Mutating a minibinder against D-allulose-6-phosphate 3-epimerase

The starting design is a 76-residue minibinder that rests two helices against its target, a bacterial D-allulose-6-phosphate 3-epimerase.

Target sequence: MMDQQADFLTGLSTDRLLAEFSLWSADLVRIADDVARVDSHVDIYHADVADGHFSPAMLLFPDLIAQLRPLTGKPVHVHLMVADGTLPDQIDQFAEAGADIISLHAENADLDRRLDQIRSHGVAAGLVLQLHTPVTAAAPWLDRLSMLTLLGTKMGIKGVGLDPQAEPRMAEARRMIDAAGKERGARILLAADGGIRDHTVPGLRRSGADTIVMGSLAFGAEDLSARMGWVHALPGPGRHAAPV

Starting binder sequence: MRRRLILDLAVKFRRALRVYLRGRGREEVINAYVRMFFRMVERSSDEELERLDEVLSSPNITDEDVRRIVEAAERS

Computed backbone of the complex, before any changes:
Amino acid sequence: MMDQQADFLTGLSTDRLLAEFSLWSADLVRIADDVARVDSHVDIYHADVADGHFSPAMLLFPDLIAQLRPLTGKPVHVHLMVADGTLPDQIDQFAEAGADIISLHAENADLDRRLDQIRSHGVAAGLVLQLHTPVTAAAPWLDRLSMLTLLGTKMGIKGVGLDPQAEPRMAEARRMIDAAGKERGARILLAADGGIRDHTVPGLRRSGADTIVMGSLAFGAEDLSARMGWVHALPGPGRHAAPV
Amino acid sequence: MRRRLILDLAVKFRRALRVYLRGRGREEVINAYVRMFFRMVERSSDEELERLDEVLSSPNITDEDVRRIVEAAERS
């Protein structure tokens, strides 16, 4: 696999850590202004979607993504935290709205059908693992995934730092993905979401993260150019996970 | 196997189409072309799918390559 090949999703290099900017942390009533301000720095936009059932929050929706879509040429990753009863309809709506990647949870039902449903729109499929879900739960789906996201905190609990298992889980996932990638020839982006702070990012990167989901680190940064320079420069295991 | 190849091709096509349109395409139009592409590839022979895969997987894919695929999808 050539390290200098662009990722198929956006042409992004995966030799460096990438930042997903969490739109939840934007000023939601002035989101177009925030997008205009940050767009030149963003690697991937991250849109969290929650329905009040799968997750207690109520968050972004398809029409917002559709209105945001013409404001950026950057990839849009939609993270669906929605109950199974509405999940099929939400997949279709967010795909039509212009999502580039749609991730659903390993804890959702009918993953075989749902992952193929996402891809039936020409949209890349992703999977999210909560802390309590073993990394091996992703193994049957790797041939259909473009992204695997590991949550580093429990959903619905605020104010807690990164769980101590986040780094070992990231390393395990990195090994699993690298092994499968050599066999299948496809690259899967490994994302870290939850507990993303300036003191936690370097360890997550060394453990194998390809992306981190930044909220306040992105939208609250006083010097966003310097912040992104730092993110992109962090050393990771890049070439360590699968030596010849 | 065939179904997974078709899905992989659709993901590659959508990305190529977005690049081809230089980010200016309306999403309804992109979505319509992806649906046309699916109709075409569901009727394609295994040889035709392999040729599409060679083009869509190429790091050297050109605007002309994408245009030809779009035109073929429109005819199907």

On the binder's first helix, Leu7 and Val11 lie against the target stretch from Asp116 to Ala124, with Arg14 alongside and Arg15 touching target Leu9. Binder Arg3, Arg4, Asp8 and Arg18 form salt bridges with target Asp116, Asp143, Arg119 and Asp100, respectively. On the second helix, Glu27 meets target Arg69 and Gly98, Asn31 and Arg35 engage target Glu96, and Phe38 rests on target Ser120. All structures and binding outcomes here are predictions, with no experimental measurements behind them.

1. Mutating binder phenylalanine 38 to tyrosine is predicted to strengthen binding. Both rings lie against target Ser120, and the added hydroxyl gains no clear partner, so the contacts do not explain the improvement. This candidate becomes the current lead, and Tyr38 is carried forward.

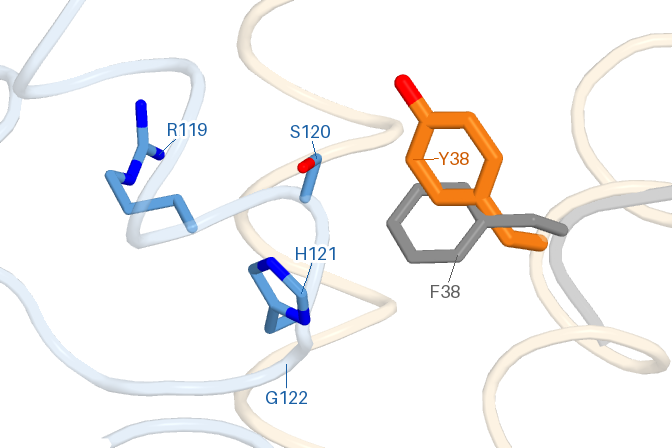
Phenylalanine 38 to tyrosine near target Ser120 and His121, with the old side chain in gray, the new one in orange and target residues in blue. Throughout, dashed lines are the polar contacts of just the one model drawn; the text counts only contacts that most of the models share.

2. Changing binder tyrosine 38 to glutamine is expected to reduce affinity. Gln38 makes a hydrogen bond to the backbone of target Ser120 in place of the ring's packing. Broad aromatic contact may be worth more here than a bond from a flexible amide that must compete with water. Tyr38 stays.

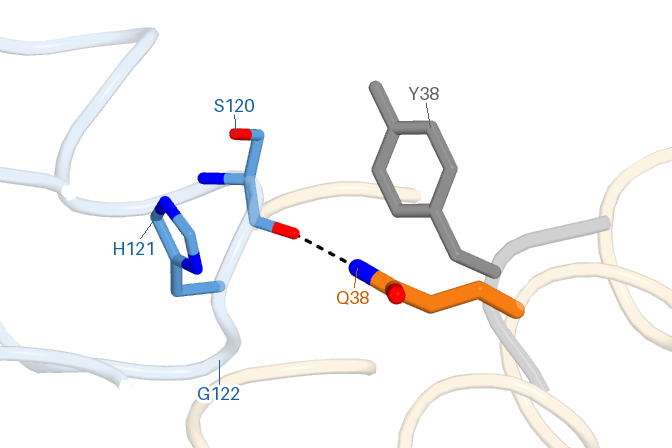
Tyrosine 38 to glutamine, with target Ser120, His121 and Gly122.

3. Binder asparagine 31 becomes tyrosine, and the predicted effect is strongly negative. In the current lead, Asn31 fits against target Glu96 and hydrogen-bonds to both its side chain and its backbone. The candidate has no reliable placement on the target. A bulky ring probably cannot reproduce the short amide's bonding geometry, and the mutation is dropped.

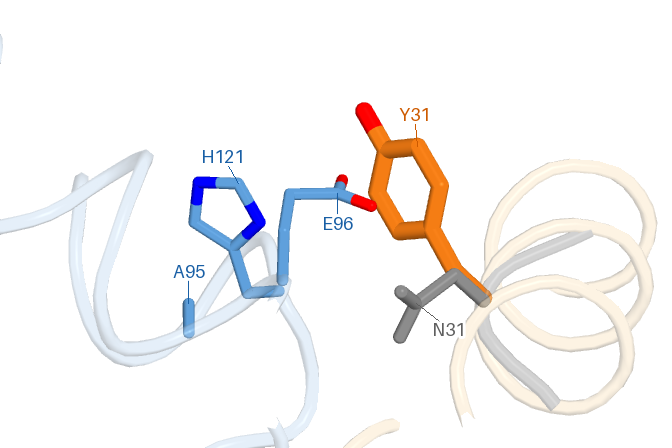
Asparagine 31 to tyrosine, overlaid on the earlier pose beside target Ala95, Glu96 and His121.

4. Two mutations in the binder's first helix, arginine 3 to glutamate and arginine 15 to phenylalanine, are together predicted to weaken binding. Position 3 loses its salt bridge to target Asp116 and finds no lasting replacement. Arg15, which in the current lead hydrogen-bonds to the backbone of target Phe8 and Leu9, gives way to a ring touching those residues, Asp100 and Ala124. Either loss of polar contact could be responsible, and neither mutation is kept.

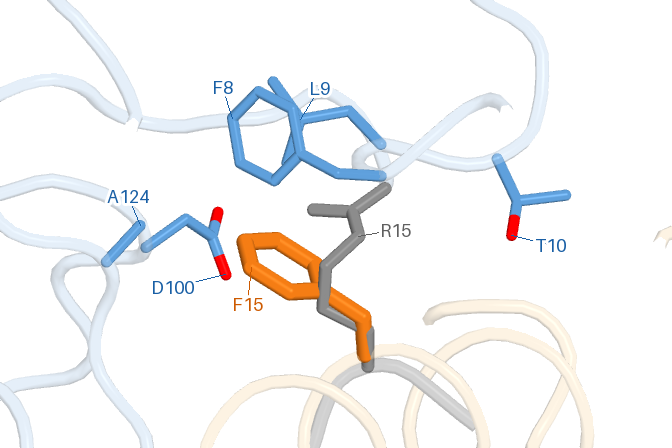
Arginine 15 to phenylalanine among target Phe8, Leu9, Asp100 and Ala124.

5. This candidate takes binder aspartate 8 to methionine and alanine 10 to isoleucine, a pairing predicted to be severely damaging. Asp8 pairs with target Arg119 in the current lead, while Ala10 only grazes target Arg119 and Gly122. No convincing bound arrangement emerges afterward. Methionine cannot form the salt bridge, and isoleucine may crowd the helix's approach, but their effects cannot be separated. The current lead stands.

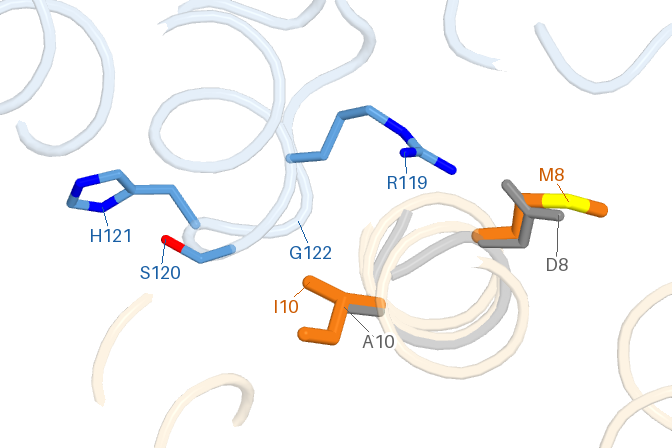
Aspartate 8 to methionine and alanine 10 to isoleucine, overlaid on the earlier pose near target Arg119 and Gly122.

6. Binder arginine 4 to asparagine, combined with arginine 14 to serine, is expected to reduce affinity sharply. Beforehand, Arg4 forms a salt bridge with target Asp143, and Arg14 lies along target Gly122 and Val123 while hydrogen-bonding to the backbone of Ala95 and His121. The candidate's position on the target is uncertain. The shorter, neutral side chains plausibly lack the reach for these contacts, and both mutations are discarded.

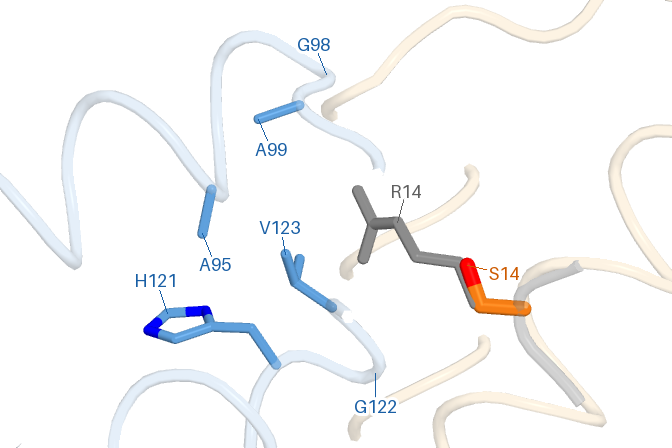
Arginine 14 to serine, superimposed on the earlier pose with target Ala95, His121, Gly122 and Val123.

7. For binder valine 11 to serine with glutamate 27 to tryptophan, the predicted effect is strongly negative. The binder adopts a different pose. Position 11 leaves target Arg119 and Gly122 through Ala124 to hydrogen-bond with the backbone of Glu96. Position 27 moves from target Arg69 and Gly98 to a patch including Phe8, Leu12 and Pro75. Losing a nonpolar anchor, adding a large ring, or both may drive the shift. The new contacts evidently do not compensate, so the current lead remains.

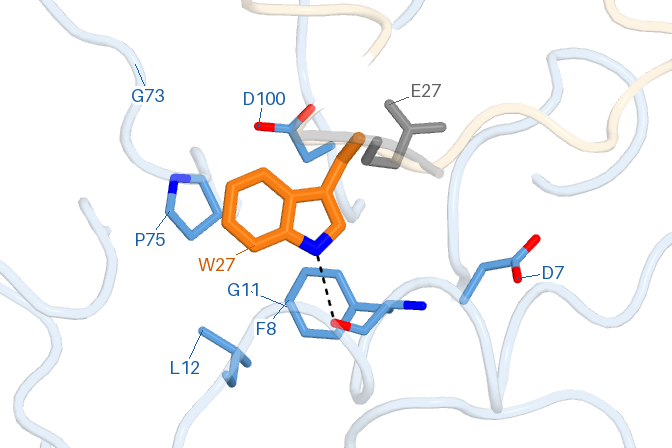
Glutamate 27 to tryptophan near target Phe8, Leu12 and Pro75, with the old binder laid onto the candidate's pose.

8. Mutating binder methionine 1 to serine and arginine 4 to glutamine is expected to enhance affinity. Position 1 has no persistent target contact in either form. Gln4 gives up the salt bridge to target Asp143 but hydrogen-bonds to Asp116 and Arg119 and lies against Arg144. Elsewhere, binder Arg15 loses its bond to the backbone of target Phe8. A neutral amide that both donates and accepts hydrogen bonds may suit the mixed charges around position 4, although neither mutation is tested alone. Both enter the current lead.

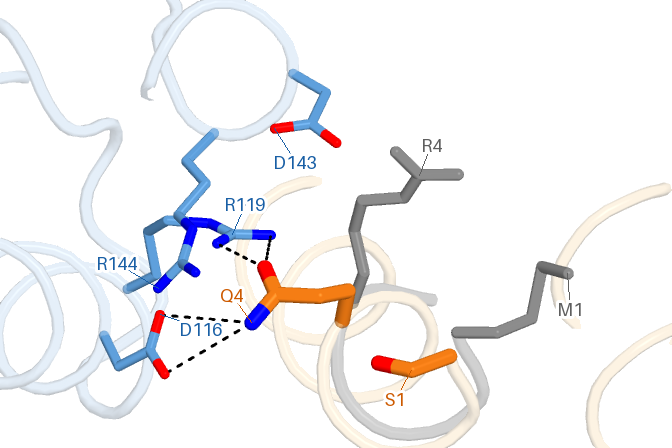
Arginine 4 to glutamine and methionine 1 to serine, with target Asp116, Arg119, Asp143 and Arg144.

9. Binder valine 41 to leucine and serine 58 to asparagine are jointly predicted to be tolerated, with little change either way. Position 41 is on the second helix and position 58 is in a loop. Neither engages the target consistently before or after, which probably explains the flat result. The current lead is retained.

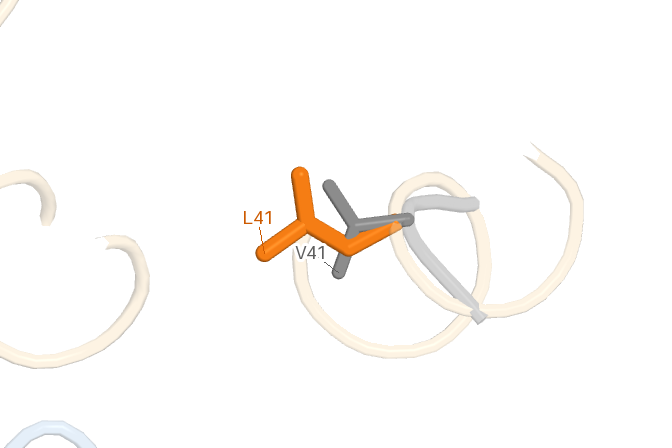
Valine 41 to leucine, with no target residue close enough to draw.

10. Changing binder aspartate 8 to glutamate and arginine 14 to threonine is predicted to weaken binding greatly. In the current lead, Asp8 pairs with target Arg119, while Arg14 now bonds to the backbone of target Ala99, forms a salt bridge with Asp100 and still covers Gly122 and Val123. The candidate cannot be placed with confidence. Glutamate preserves the charge, making the loss of arginine the likelier cause, though a longer acid could also fit poorly. Neither mutation is adopted.

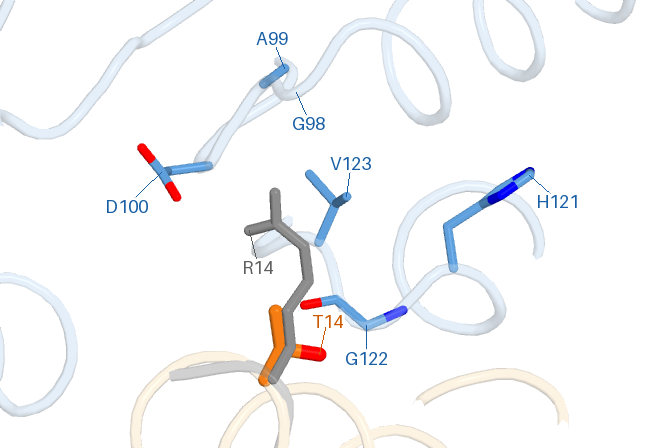
Arginine 14 to threonine, overlaid on the earlier pose beside target Ala99, Asp100, Gly122 and Val123.

11. On its own, binder arginine 15 to phenylalanine is expected to leave affinity about the same. The ring preserves contact with target Leu9 and also touches Thr10, so either large side chain seems adequate. This points toward Glu3 as the problem in candidate 4, with the caveat that Arg15 had backbone hydrogen bonds to lose in that earlier background. The current lead keeps Arg15.

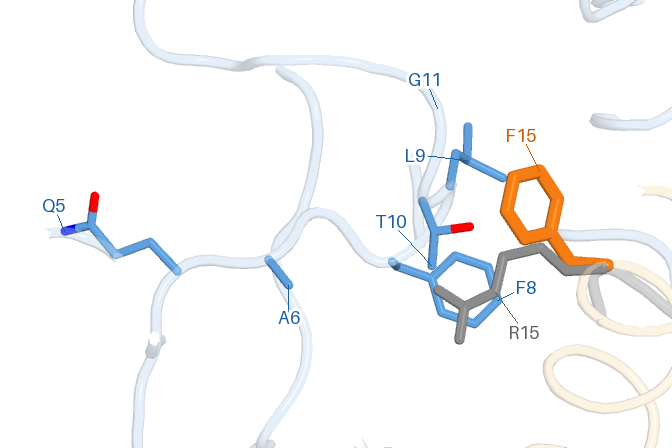
Arginine 15 to phenylalanine beside target Phe8, Leu9 and Thr10.

12. Binder arginine 14 to glycine, together with valine 19 to arginine, is predicted to be highly damaging. Glycine removes the side chain that reaches target Ala99, Asp100, Gly122 and Val123, and may also loosen the helix. Arginine adds length and charge where Val19 touches target Gln5. No dependable pose results, and the candidate is set aside. Serine, threonine and glycine at position 14 all accompany large predicted losses, implicating Arg14 even though each comes with another mutation.

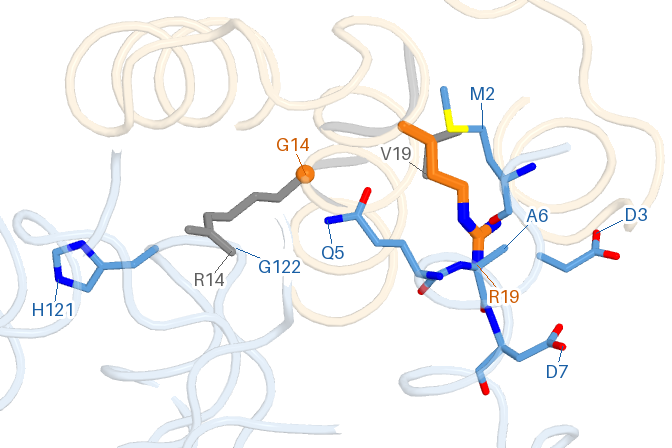
Arginine 14 to glycine and valine 19 to arginine, superimposed on the earlier pose near target Gln5, His121 and Gly122.

13. With binder serine 58 to asparagine alone, the predicted effect is neutral. Neither residue holds a contact with the target from this loop, in agreement with candidate 9. Ser58 remains in the current lead.

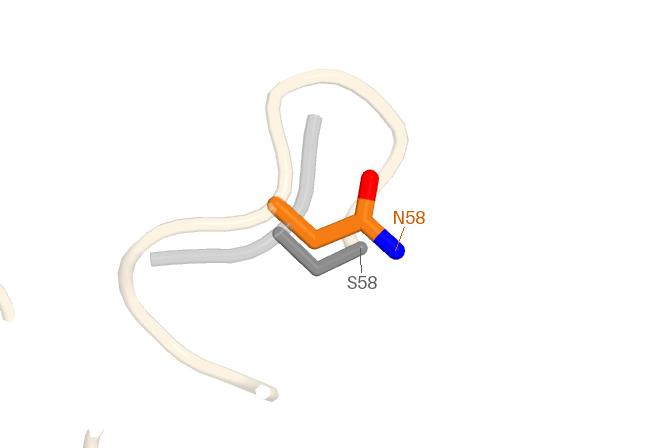
Serine 58 to asparagine, with no target residue near enough to show.

14. Mutating binder arginine 18 to asparagine is expected to reduce affinity steeply. From the first helix, Arg18 forms a salt bridge with target Asp100 while sitting close to the like-charged target Arg69. With asparagine, the binder has no well-defined docking position. The long reach to Asp100 appears to outweigh any repulsion from Arg69, and Arg18 stays.

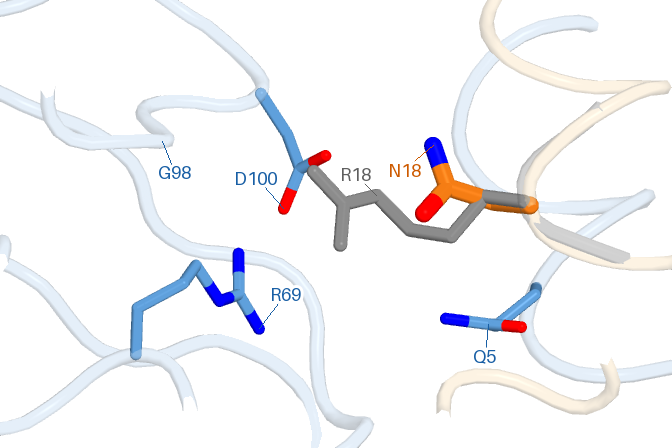
Arginine 18 to asparagine, overlaid on the earlier pose with target Arg69, Gly98 and Asp100.

15. Binder asparagine 31 to phenylalanine is predicted to weaken binding. The ring lies against target Ala95, Glu96 and His121, but the amide's hydrogen bonds to Glu96 disappear, as does the salt bridge from binder Arg35. Binder Val34 gains contact with target His121, and binder Asp53 pairs with target Arg184, apparently without making up the difference. As with tyrosine here, a ring seems a poor substitute for the polar bonds to Glu96. Asn31 is kept.

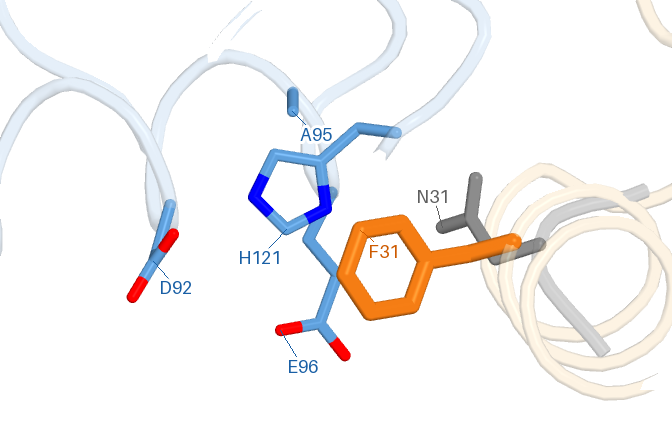
Asparagine 31 to phenylalanine beside target Ala95, Glu96 and His121.

The best design overall is candidate 8, which differs from the start by Ser1, Gln4 and Tyr38. It is predicted to bind far better than the starting design, and its interface is modelled with confidence.

Final binder sequence: SRRQLILDLAVKFRRALRVYLRGRGREEVINAYVRMFYRMVERSSDEELERLDEVLSSPNITDEDVRRIVEAAERS

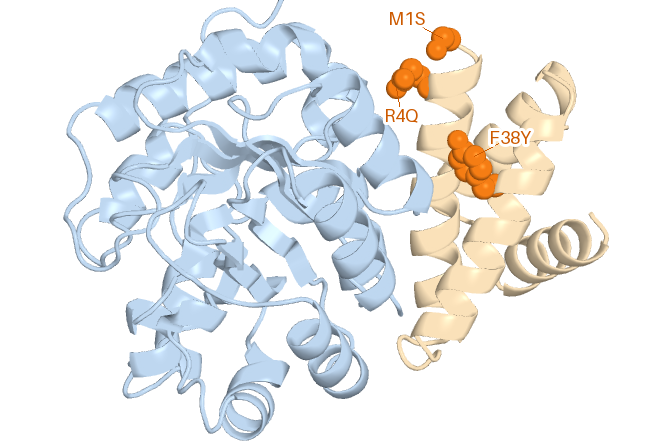
The whole final complex, with the target in pale blue, the binder in pale orange and side chains that differ from the start as orange spheres.

Against this target, the predictions favor a first helix with nonpolar Leu7 and Val11 surrounded by complementary charges. Long, positive side chains at binder positions 14 and 18 reach target Asp100, with the evidence direct for Arg18 and drawn from paired mutations for Arg14. Binder Arg3 and Asp8 also appear worth preserving opposite target Asp116 and Arg119. Glutamine at position 4, favored in combination with Ser1, bonds to those same target residues.

On the binder's second helix, the predictions favor a small amide at position 31 alongside Arg35 to hold target Glu96, and tyrosine at position 38 against target Ser120. Binder positions 15, 41 and 58 accept the substitutions tried without gain. The predictions argue against rings at position 31, glutamine at 38, short side chains at 14 or 18, and the pairings of Met8 with Ile10 and Ser11 with Trp27.